How can a small helical protein hold on to a surface that is both charged and greasy? The target is a DUF86 domain-containing protein from a Planctomycetota bacterium, and its mostly helical site mixes arginines and a few acids with nonpolar patches. A binder must cover enough of it to offset the cost of stripping water from polar groups. Nothing here has been made or tested in a laboratory: structures and binding effects alike are predictions.

Target sequence: MNRALLAQKLAQIATCLEEMEPLLGTRLAEFRSTPGHFRLAERDVQLTVDSAVDVNNHLILEAGRQPPETYFDTFLALAQLGALSQALARKLARTTGLRNRIVHEYETVDLGVLHGALREFVRGYRQYIRAVRRRVGI

Starting design, an 84-residue minibinder: QRRYLESVVRDIEALDFAFAIGFARSFLEDAEEDPSLTPAKLEILERVLEFVEREKAEGLFEEPDDERAYEALKEAVERLRRRL

The predicted pose of the binder on its target:
Amino acid sequence: MNRALLAQKLAQIATCLEEMEPLLGTRLAEFRSTPGHFRLAERDVQLTVDSAVDVNNHLILEAGRQPPETYFDTFLALAQLGALSQALARKLARTTGLRNRIVHEYETVDLGVLHGALREFVRGYRQYIRAVRRRVGI
Amino acid sequence: QRRYLESVVRDIEALDFAFAIGFARSFLEDAEEDPSLTPAKLEILERVLEFVEREKAEGLFEEPDDERAYEALKEAVERLRRRL
Repeated sequence: MNRALLAQKLAQIATCLEEMEPLLGTRLAEFRSTPGHFRLAERDVQLTVDSAVDVNNHLILEAGRQPPETYFDTFLALAQLGALSQALARKLARTTGLRNRIVHEYETVDLGVLHGALREFVRGYRQYIRAVRRRVGI
Repeated sequence: QRRYLESVVRDIEALDFAFAIGFARSFLEDAEEDPSLTPAKLEILERVLEFVEREKAEGLFEEPDDERAYEALKEAVERLRRRL
């Protein structure tokens, strides 16, 4: 198990969540009219999901299993391994759809959807960090 | 306009009920400022409410605040509906 790599990825996620925390208190009109706000949220959502999938794949491989082909299924695999509850895993798996919309060049995520998702996104990934740290002992 | 509505609904239906309620709150806050947009916004919010009700019926509400948030959303949608 590469504990240093896992700690680094979890710290990156924690930093992204800290950067998004001030955005939770903004109204949608301000968020929508402030590129610094919604660009930060877009970047930090993408980095959070991508870093979490890296952690998921590492834990799946350490358990002697083949990583699934999709980001979505990596969260469900962690629930099968007992690293996440089923409810948390399903909630976080659905954030991969949000991440995919952010990176798609021909469509953009609706800023109202992005803004409205931030509170539960931050809450869910804080729970993710705690669950993984507990599992790994870091 | 129709493509925007469909895209938003697709994004919302891909999320769980808690994310959908968060969207609806943000969306309602802005919608209260421009009454001329009420019919289009109501259509979106009714889709969100239907999705949340399905997730509730499936037993996915886990916290006491989930029920309060759902009831607040329901009341807010009804207020908007009456403005038509």

All substitutions are in the binder, and each mutant is built from, and compared with, the best design so far.

What happens when the starting design takes p.Asp11Glu, p.Gly22His and p.Glu29Leu?

Result: The mutant is predicted to bind worse. Asp11, in helix 1, forms a salt bridge with target Arg101, and Glu29, in helix 2, forms one with target Arg27. Leucine cannot keep such a charge pair, while histidine adds bulk where Gly22 grazes target Gly116. The model cannot place the mutant reliably, so its new contacts are unknown.

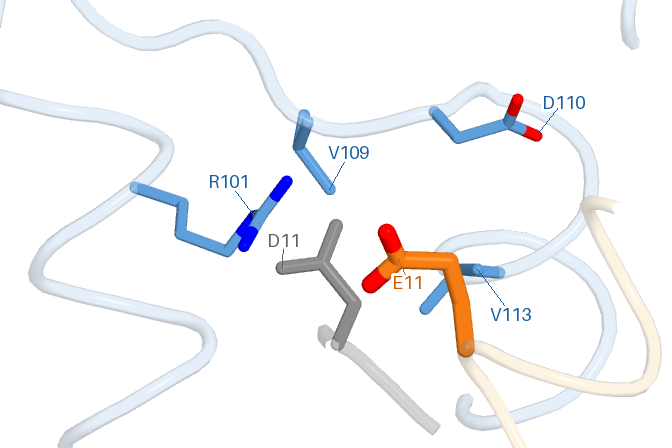
The p.Asp11Glu site near target Arg101 and Asp110, with the old side chain gray, the new one orange and target residues blue. Here and below, any dashes link polar atoms that lie close in one sampled model; some don't hold up in repeat predictions, and the text doesn't count them.

How does the combination of p.Phe19Leu, p.Asp30Gly and p.Glu62Asp fare?

Result: By the model, it is less likely to bind. Phe19, in helix 2, nestles among target Lys91, Thr95, Ala117, Glu120 and Phe121, a space leucine may fill less well. Glycine removes the side chain resting against target Leu28, whereas loop residue Glu62 only brushes target Ala87. No dependable complex emerges.

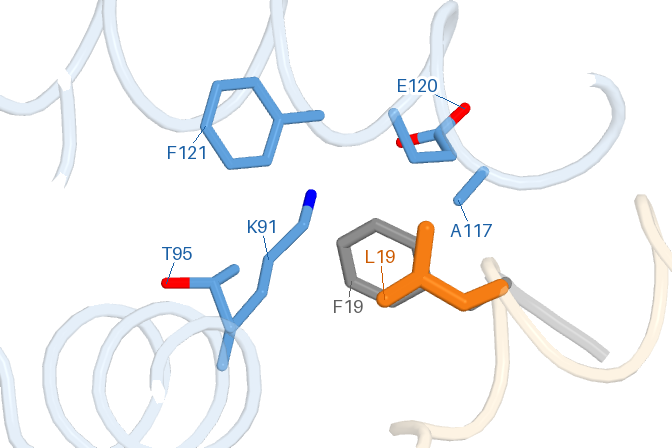
The p.Phe19Leu site among target Lys91, Thr95, Ala117, Glu120 and Phe121.

What do p.Ala18Tyr, p.Gly22Tyr and p.Ser26Gln do in helix 2?

Result: Weaker binding is predicted. Ala18 lies against target Glu120, Gly22 faces target Gly116, and Ser26 hydrogen-bonds to target His115. Enlarging all three could hold the helices apart, though the mutant's position is too uncertain to confirm crowding.

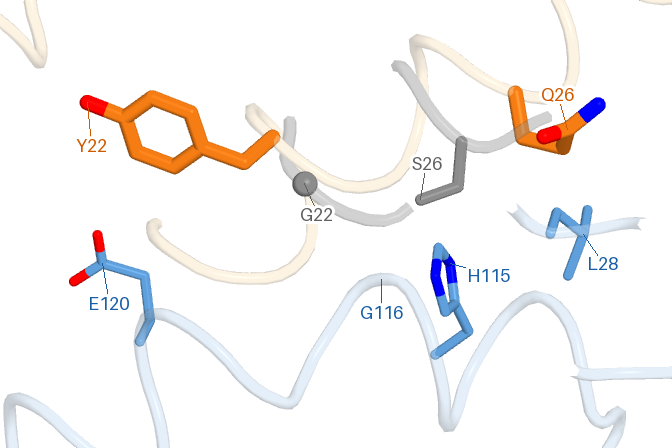
The p.Ser26Gln and p.Gly22Tyr sites near target Leu28, His115, Gly116 and Glu120.

What follows from p.Asp11Gln, p.Ala14Gly and p.Leu37Ile?

Result: This mutant is predicted to bind far more tightly and becomes the best design so far. Gln11 gives up the salt bridge but still leans on target Arg101, touches target Val113 and hydrogen-bonds to the backbone of target Thr108 and Asp110. An amide can donate hydrogen bonds where a carboxylate cannot, which may suit this loop. Gly14, like alanine, skims target Arg94, and position 37 has no lasting target contact. Binder Ile12 gains contact with target Val113, while Asp16 and Ser26 loosen against target Arg94 and Leu28, respectively. Gln11 is the likeliest contributor, but is not tested alone.

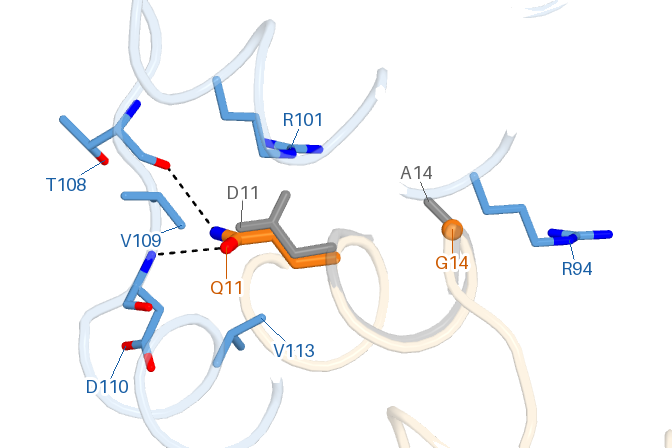
The p.Asp11Gln and p.Ala14Gly sites near target Arg94, Arg101, Thr108, Asp110 and Val113.

With those three carried forward, what is the effect of p.Gly14Tyr and p.Gly22Lys?

Result: The model predicts much worse binding and finds no trustworthy arrangement. These glycines lie close to target Arg94 and Gly116, respectively. Large side chains may be hard to accommodate, and lysine brings positive charge to an arginine-rich site.

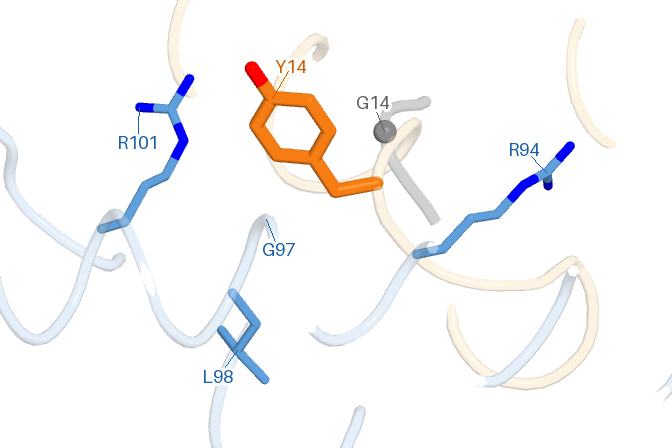
The p.Gly14Tyr site near target Arg94, Gly97, Leu98 and Arg101.

How does the binder respond to p.Phe19Tyr with p.Phe23Gln?

Result: It is far less likely to bind, by the model. Tyrosine adds a hydroxyl to the closely surrounded ring at 19, and glutamine replaces the ring covering target Gly112 and Val113. Burying these polar groups could be costly, but no reliable structure shows where they go.

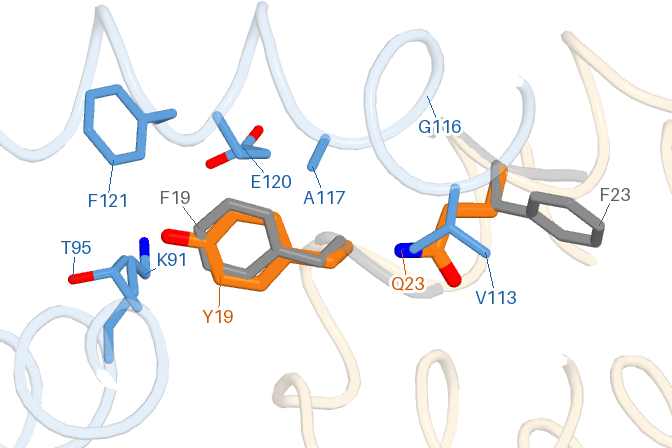
The p.Phe19Tyr and p.Phe23Gln sites near target Thr95, Val113, Ala117 and Phe121.

What comes of p.Ile12Val, p.Asp30Glu and p.Glu53Asp?

Result: The mutant is predicted to bind better, and all three are kept. Glu30 preserves the contact with target Leu28 and adds a salt bridge to target Arg32, plausibly because it reaches one carbon farther than aspartate. Val12 has less contact with target Val113 than isoleucine does, and position 53, in helix 3, has no steady target partner. The new bridge is a reasonable explanation, though not an isolated one.

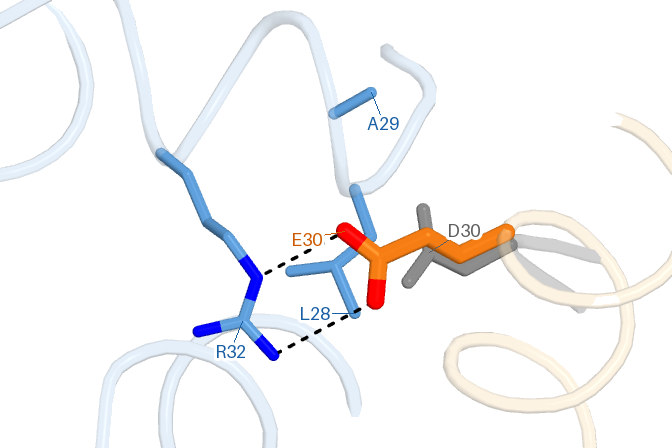
The p.Asp30Glu site near target Leu28, Ala29 and Arg32.

On this background, what do p.Gln11Asp, p.Phe19Leu and p.Phe27Lys do?

Result: Predicted binding is much weaker, with no credible placement. Aspartate cannot donate Gln11's hydrogen bonds to the target loop, and leucine again shrinks the side chain at 19. Binder Phe27 only grazes target Leu28, but a lysine there could be repelled by nearby target Arg32.

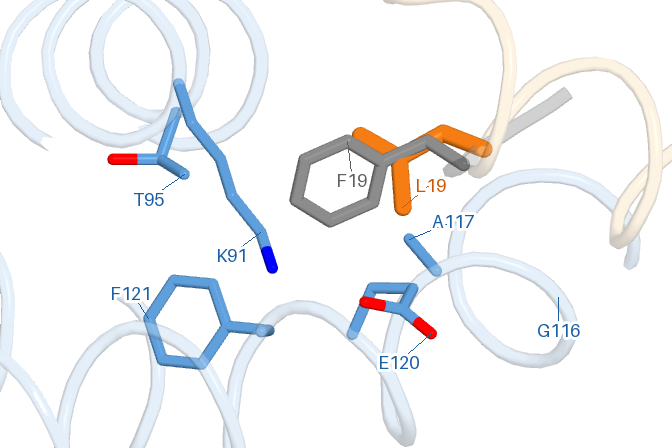
The p.Phe19Leu site near target Lys91, Thr95, Ala117 and Phe121.

What if p.Phe19Tyr is paired with p.Phe51Asp?

Result: The pair is predicted to bind far worse. Tyr19 keeps target Ala117, Glu120 and Phe121 but loses target Lys91 and Thr95, suggesting that the hydroxyl changes how the ring sits. In helix 3, Asp51 loses phenylalanine's light touch on target Arg94. Replacing a large hydrophobic residue with an acid might also unsettle the binder's own fold.

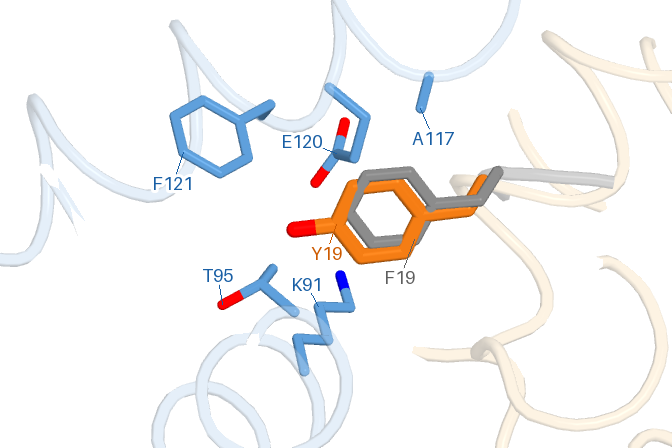
The p.Phe19Tyr site among target Lys91, Thr95, Ala117, Glu120 and Phe121.

How do p.Gln11Ile and p.Phe51Trp change the prediction?

Result: By the model, this mutant is much less likely to bind. Isoleucine's side chain cannot hydrogen-bond to the backbone of target Thr108 and Asp110, and tryptophan enlarges a residue at the fringe of the interface, near target Arg94. The complex is too uncertain to apportion the loss.

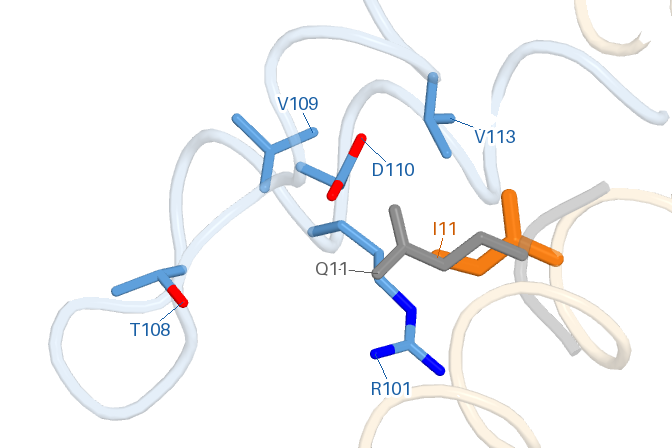
The p.Gln11Ile site near target Arg101, Thr108, Val109, Asp110 and Val113.

What is expected of p.Arg10Lys, p.Gly14Glu and p.Leu15His?

Result: The mutant is predicted to bind more weakly. Glu14 gains a salt bridge to target Arg101, while Lys10, like arginine, leaves a positive charge beside that residue. Loop residue Leu15 lies along target Arg94 and shares a backbone hydrogen bond with it; His15 only skims target Arg94 and Leu98. Gln11 also loses its bond to target Thr108, Phe19 loses target Thr95, and binder Phe23 and Phe27 shift their contacts. The added bridge apparently cannot offset these disturbances.

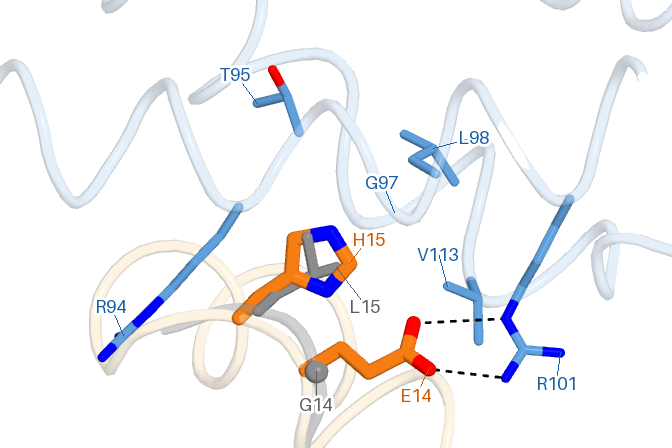
The p.Leu15His and p.Gly14Glu sites near target Arg94, Leu98 and Arg101.

Where do p.Val12Phe, p.Phe51Ile and p.Glu63Arg lead?

Result: Far worse binding is predicted, and the model settles on no reliable complex. Loop residue Glu63 pairs with target Arg123, so arginine could turn attraction into repulsion. Positions 12 and 51 make only light contact with target Val113 and Arg94, respectively, but reshaping them might disturb the fit or the fold.

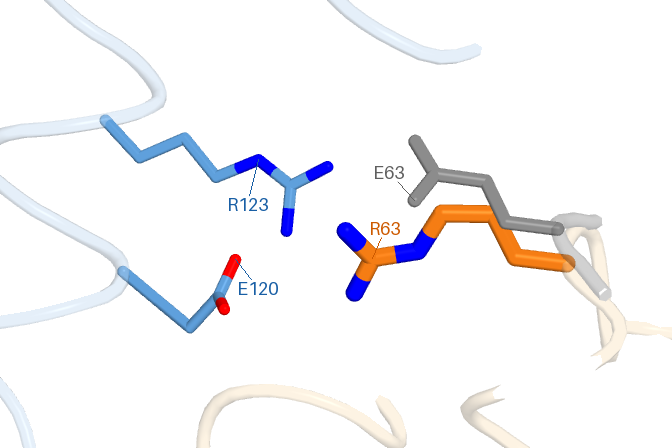
The p.Glu63Arg site near target Glu120 and Arg123.

What about p.Tyr4Ala, p.Gln11Ser and p.Leu15Pro?

Result: The model makes this binder far less likely to bind. Alanine removes the hydroxyl with which Tyr4 can bond to target Asp110, serine probably falls short of Gln11's partners, and proline constrains the backbone beside target Arg94. Without a dependable structure, these remain chemical inferences.

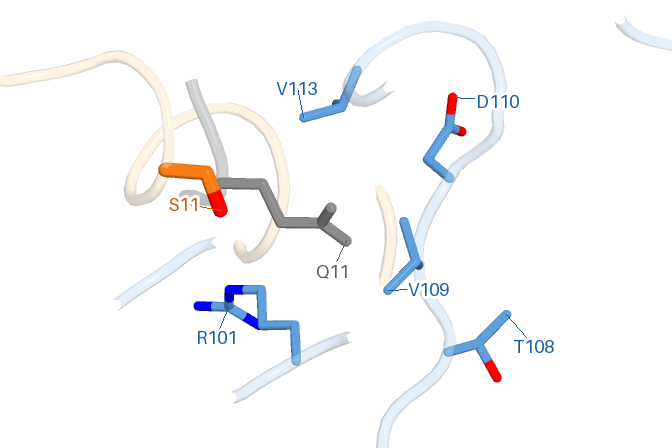
The p.Gln11Ser site near target Arg101, Thr108, Asp110 and Val113.

How does p.Gly14Tyr behave alongside p.Glu30Leu?

Result: Together they are predicted to bind much more weakly. Tyr14 gains contact with target Arg94 and Gly97, including a backbone hydrogen bond with Arg94. Leu30 touches target Leu28 and Ala29 but forfeits the salt bridge to target Arg32. The lost charge pair may outweigh the added surface, or bulk at 14 may carry its own cost.

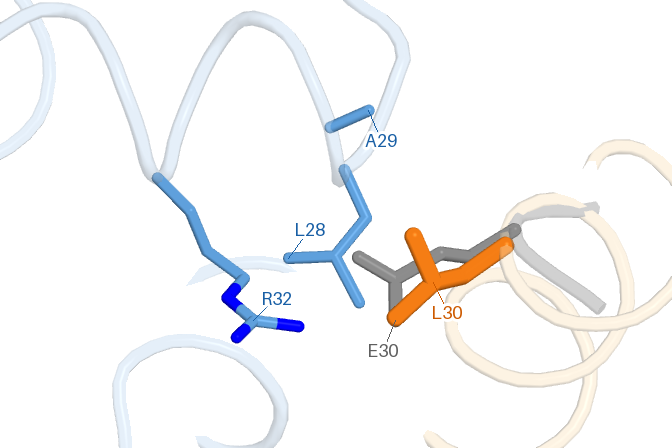
The p.Glu30Leu site near target Leu28, Ala29 and Arg32.

What do p.Glu30His, p.Glu55Leu and p.Glu62Asp bring about?

Result: Predicted binding falls sharply, and the binder's placement is uncertain. Histidine lacks the negative charge that pairs Glu30 with target Arg32. Glu55, in helix 3, and Glu62 merely brush target Arg94 and Ala87, respectively. Position 30 is the clearest suspect, although losing Glu55 also removes an acid near a target arginine.

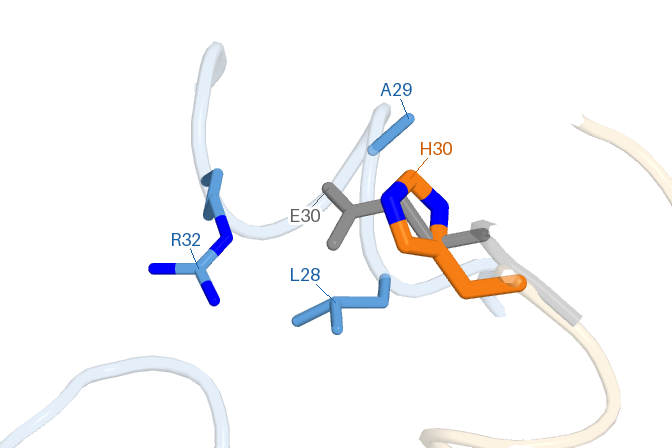
The p.Glu30His site near target Leu28, Ala29 and Arg32.

What is the outcome of p.Phe23Gly with p.Glu63Trp?

Result: The mutant is predicted to bind about as well, and neither substitution is kept. Gly23 gives up target Gly112 and Val113 and just grazes target Gly116, but binder Phe27 takes over the vacated patch, which may compensate. Trp63 loses the bridge to target Arg123, and Leu15 loosens against target Arg94. Neither Phe23 nor Glu63 appears indispensable here.

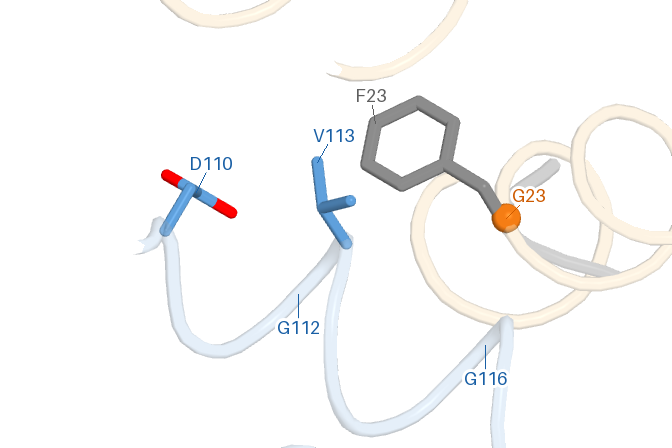
The p.Phe23Gly site near target Gly112, Val113 and Gly116.

How does the design fare with p.Gly14Gln and p.Asp16Glu?

Result: It is predicted to bind much worse. Gln14 adds a hydrogen bond to target Arg101, and loop residue Glu16 rests against target Lys91, which aspartate only skims. Leu15, between them, loses its snug contact with target Arg94. The contacts do not explain so large a drop, though the loop may need glycine's flexibility at 14.

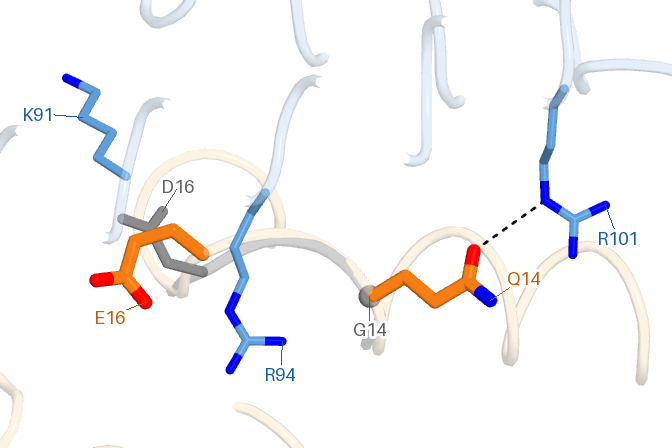
The p.Asp16Glu and p.Gly14Gln sites near target Lys91, Arg94 and Arg101.

What do p.Gln11Leu, p.Gly14Leu and p.Phe23Thr produce?

Result: A mutant far less likely to bind, by the model, with no convincing bound structure. Leu11 lacks the amide that engages the target loop, Leu14 adds bulk near target Arg94, and Thr23 offers less cover for target Gly112 and Val113. Since a mutant lacking the ring at 23 holds level, suspicion leans toward positions 11 and 14.

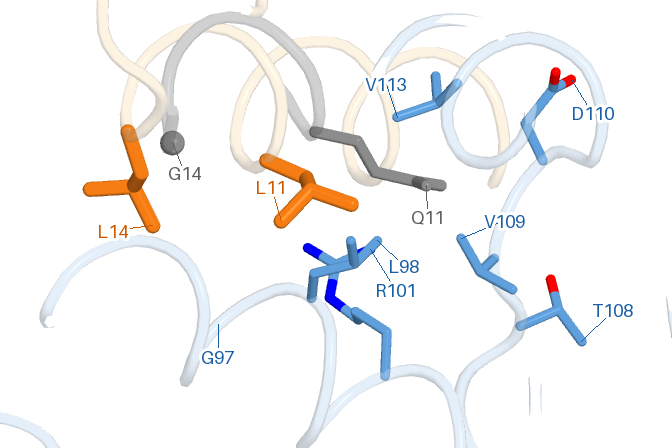
The p.Gln11Leu and p.Gly14Leu sites near target Leu98, Arg101, Thr108 and Asp110.

What happens with p.Phe27Glu and p.Tyr70Phe?

Result: Tighter binding is predicted, and both are kept. Binder Glu27 trades a glancing contact with target Leu28 for a salt bridge to target Arg32, joining Glu30 there, although it also sits near the like charge of target Asp110. Position 70, in helix 4, has no steady target contact before or after. The bridge probably helps, but an effect of Phe70 on the fold cannot be excluded.

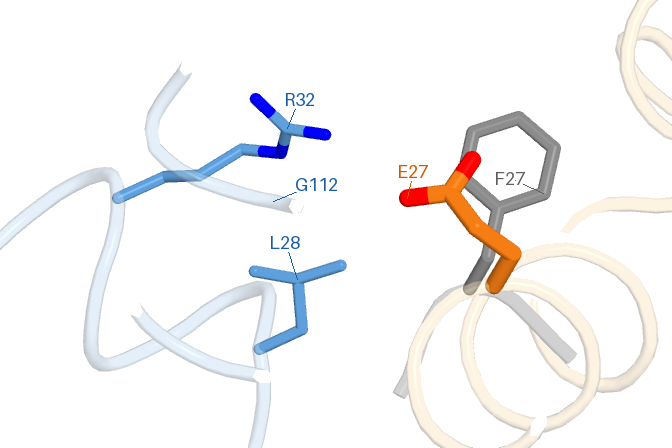
The p.Phe27Glu site near target Leu28, Arg32 and Gly112.

That mutant is the best overall, predicted to bind far better than the start and with a confidently modelled interface. It carries p.Asp11Gln, p.Ile12Val, p.Ala14Gly, p.Phe27Glu, p.Asp30Glu, p.Leu37Ile, p.Glu53Asp and p.Tyr70Phe.

Final sequence: QRRYLESVVRQVEGLDFAFAIGFARSELEEAEEDPSITPAKLEILERVLEFVDREKAEGLFEEPDDERAFEALKEAVERLRRRL

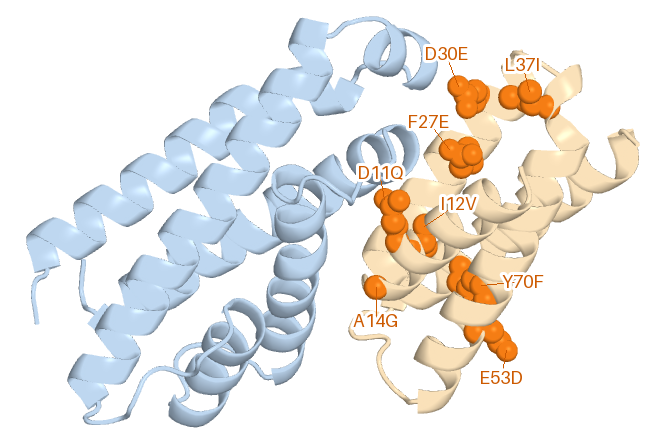
The final complex, with the target pale blue, the binder pale orange and side chains that differ from the start as orange spheres.

What, then, does this target want? Every mutant combines substitutions, so the lessons are inferred from patterns. The predictions favor glutamine at binder position 11, long enough to lie against target Arg101, Val109 and Val113 while hydrogen-bonding to the backbone of target Thr108 and Asp110. Binder Tyr4 and Val8 also engage target Asp110. They favor phenylalanine at 19, between target Lys91, Thr95, Ala117, Glu120 and Phe121, and leucine at 15 along target Arg94, with glycine at 14. Binder Phe23 covers target Gly112 and Val113, though a ring at 27 can apparently stand in.

Along helix 2, the predictions favor glutamates facing arginines: binder Glu27 and Glu30 pair with target Arg32, and binder Glu29 and Glu33 with target Arg27. Small residues at 18, 22 and 26 appear to suit the close approach to the target helix, with Ser26 bonding to target His115.

The modelled outcomes argue against acidic, short or purely hydrophobic side chains at binder position 11, leucine or tyrosine at 19, bulk at 14 or 22, and loss of the acid at 30. Replacing Phe51 or putting positive charges near target arginines also accompanies weaker predicted binding. An added contact is not enough in itself, since several mutants gain one and are still predicted to bind worse.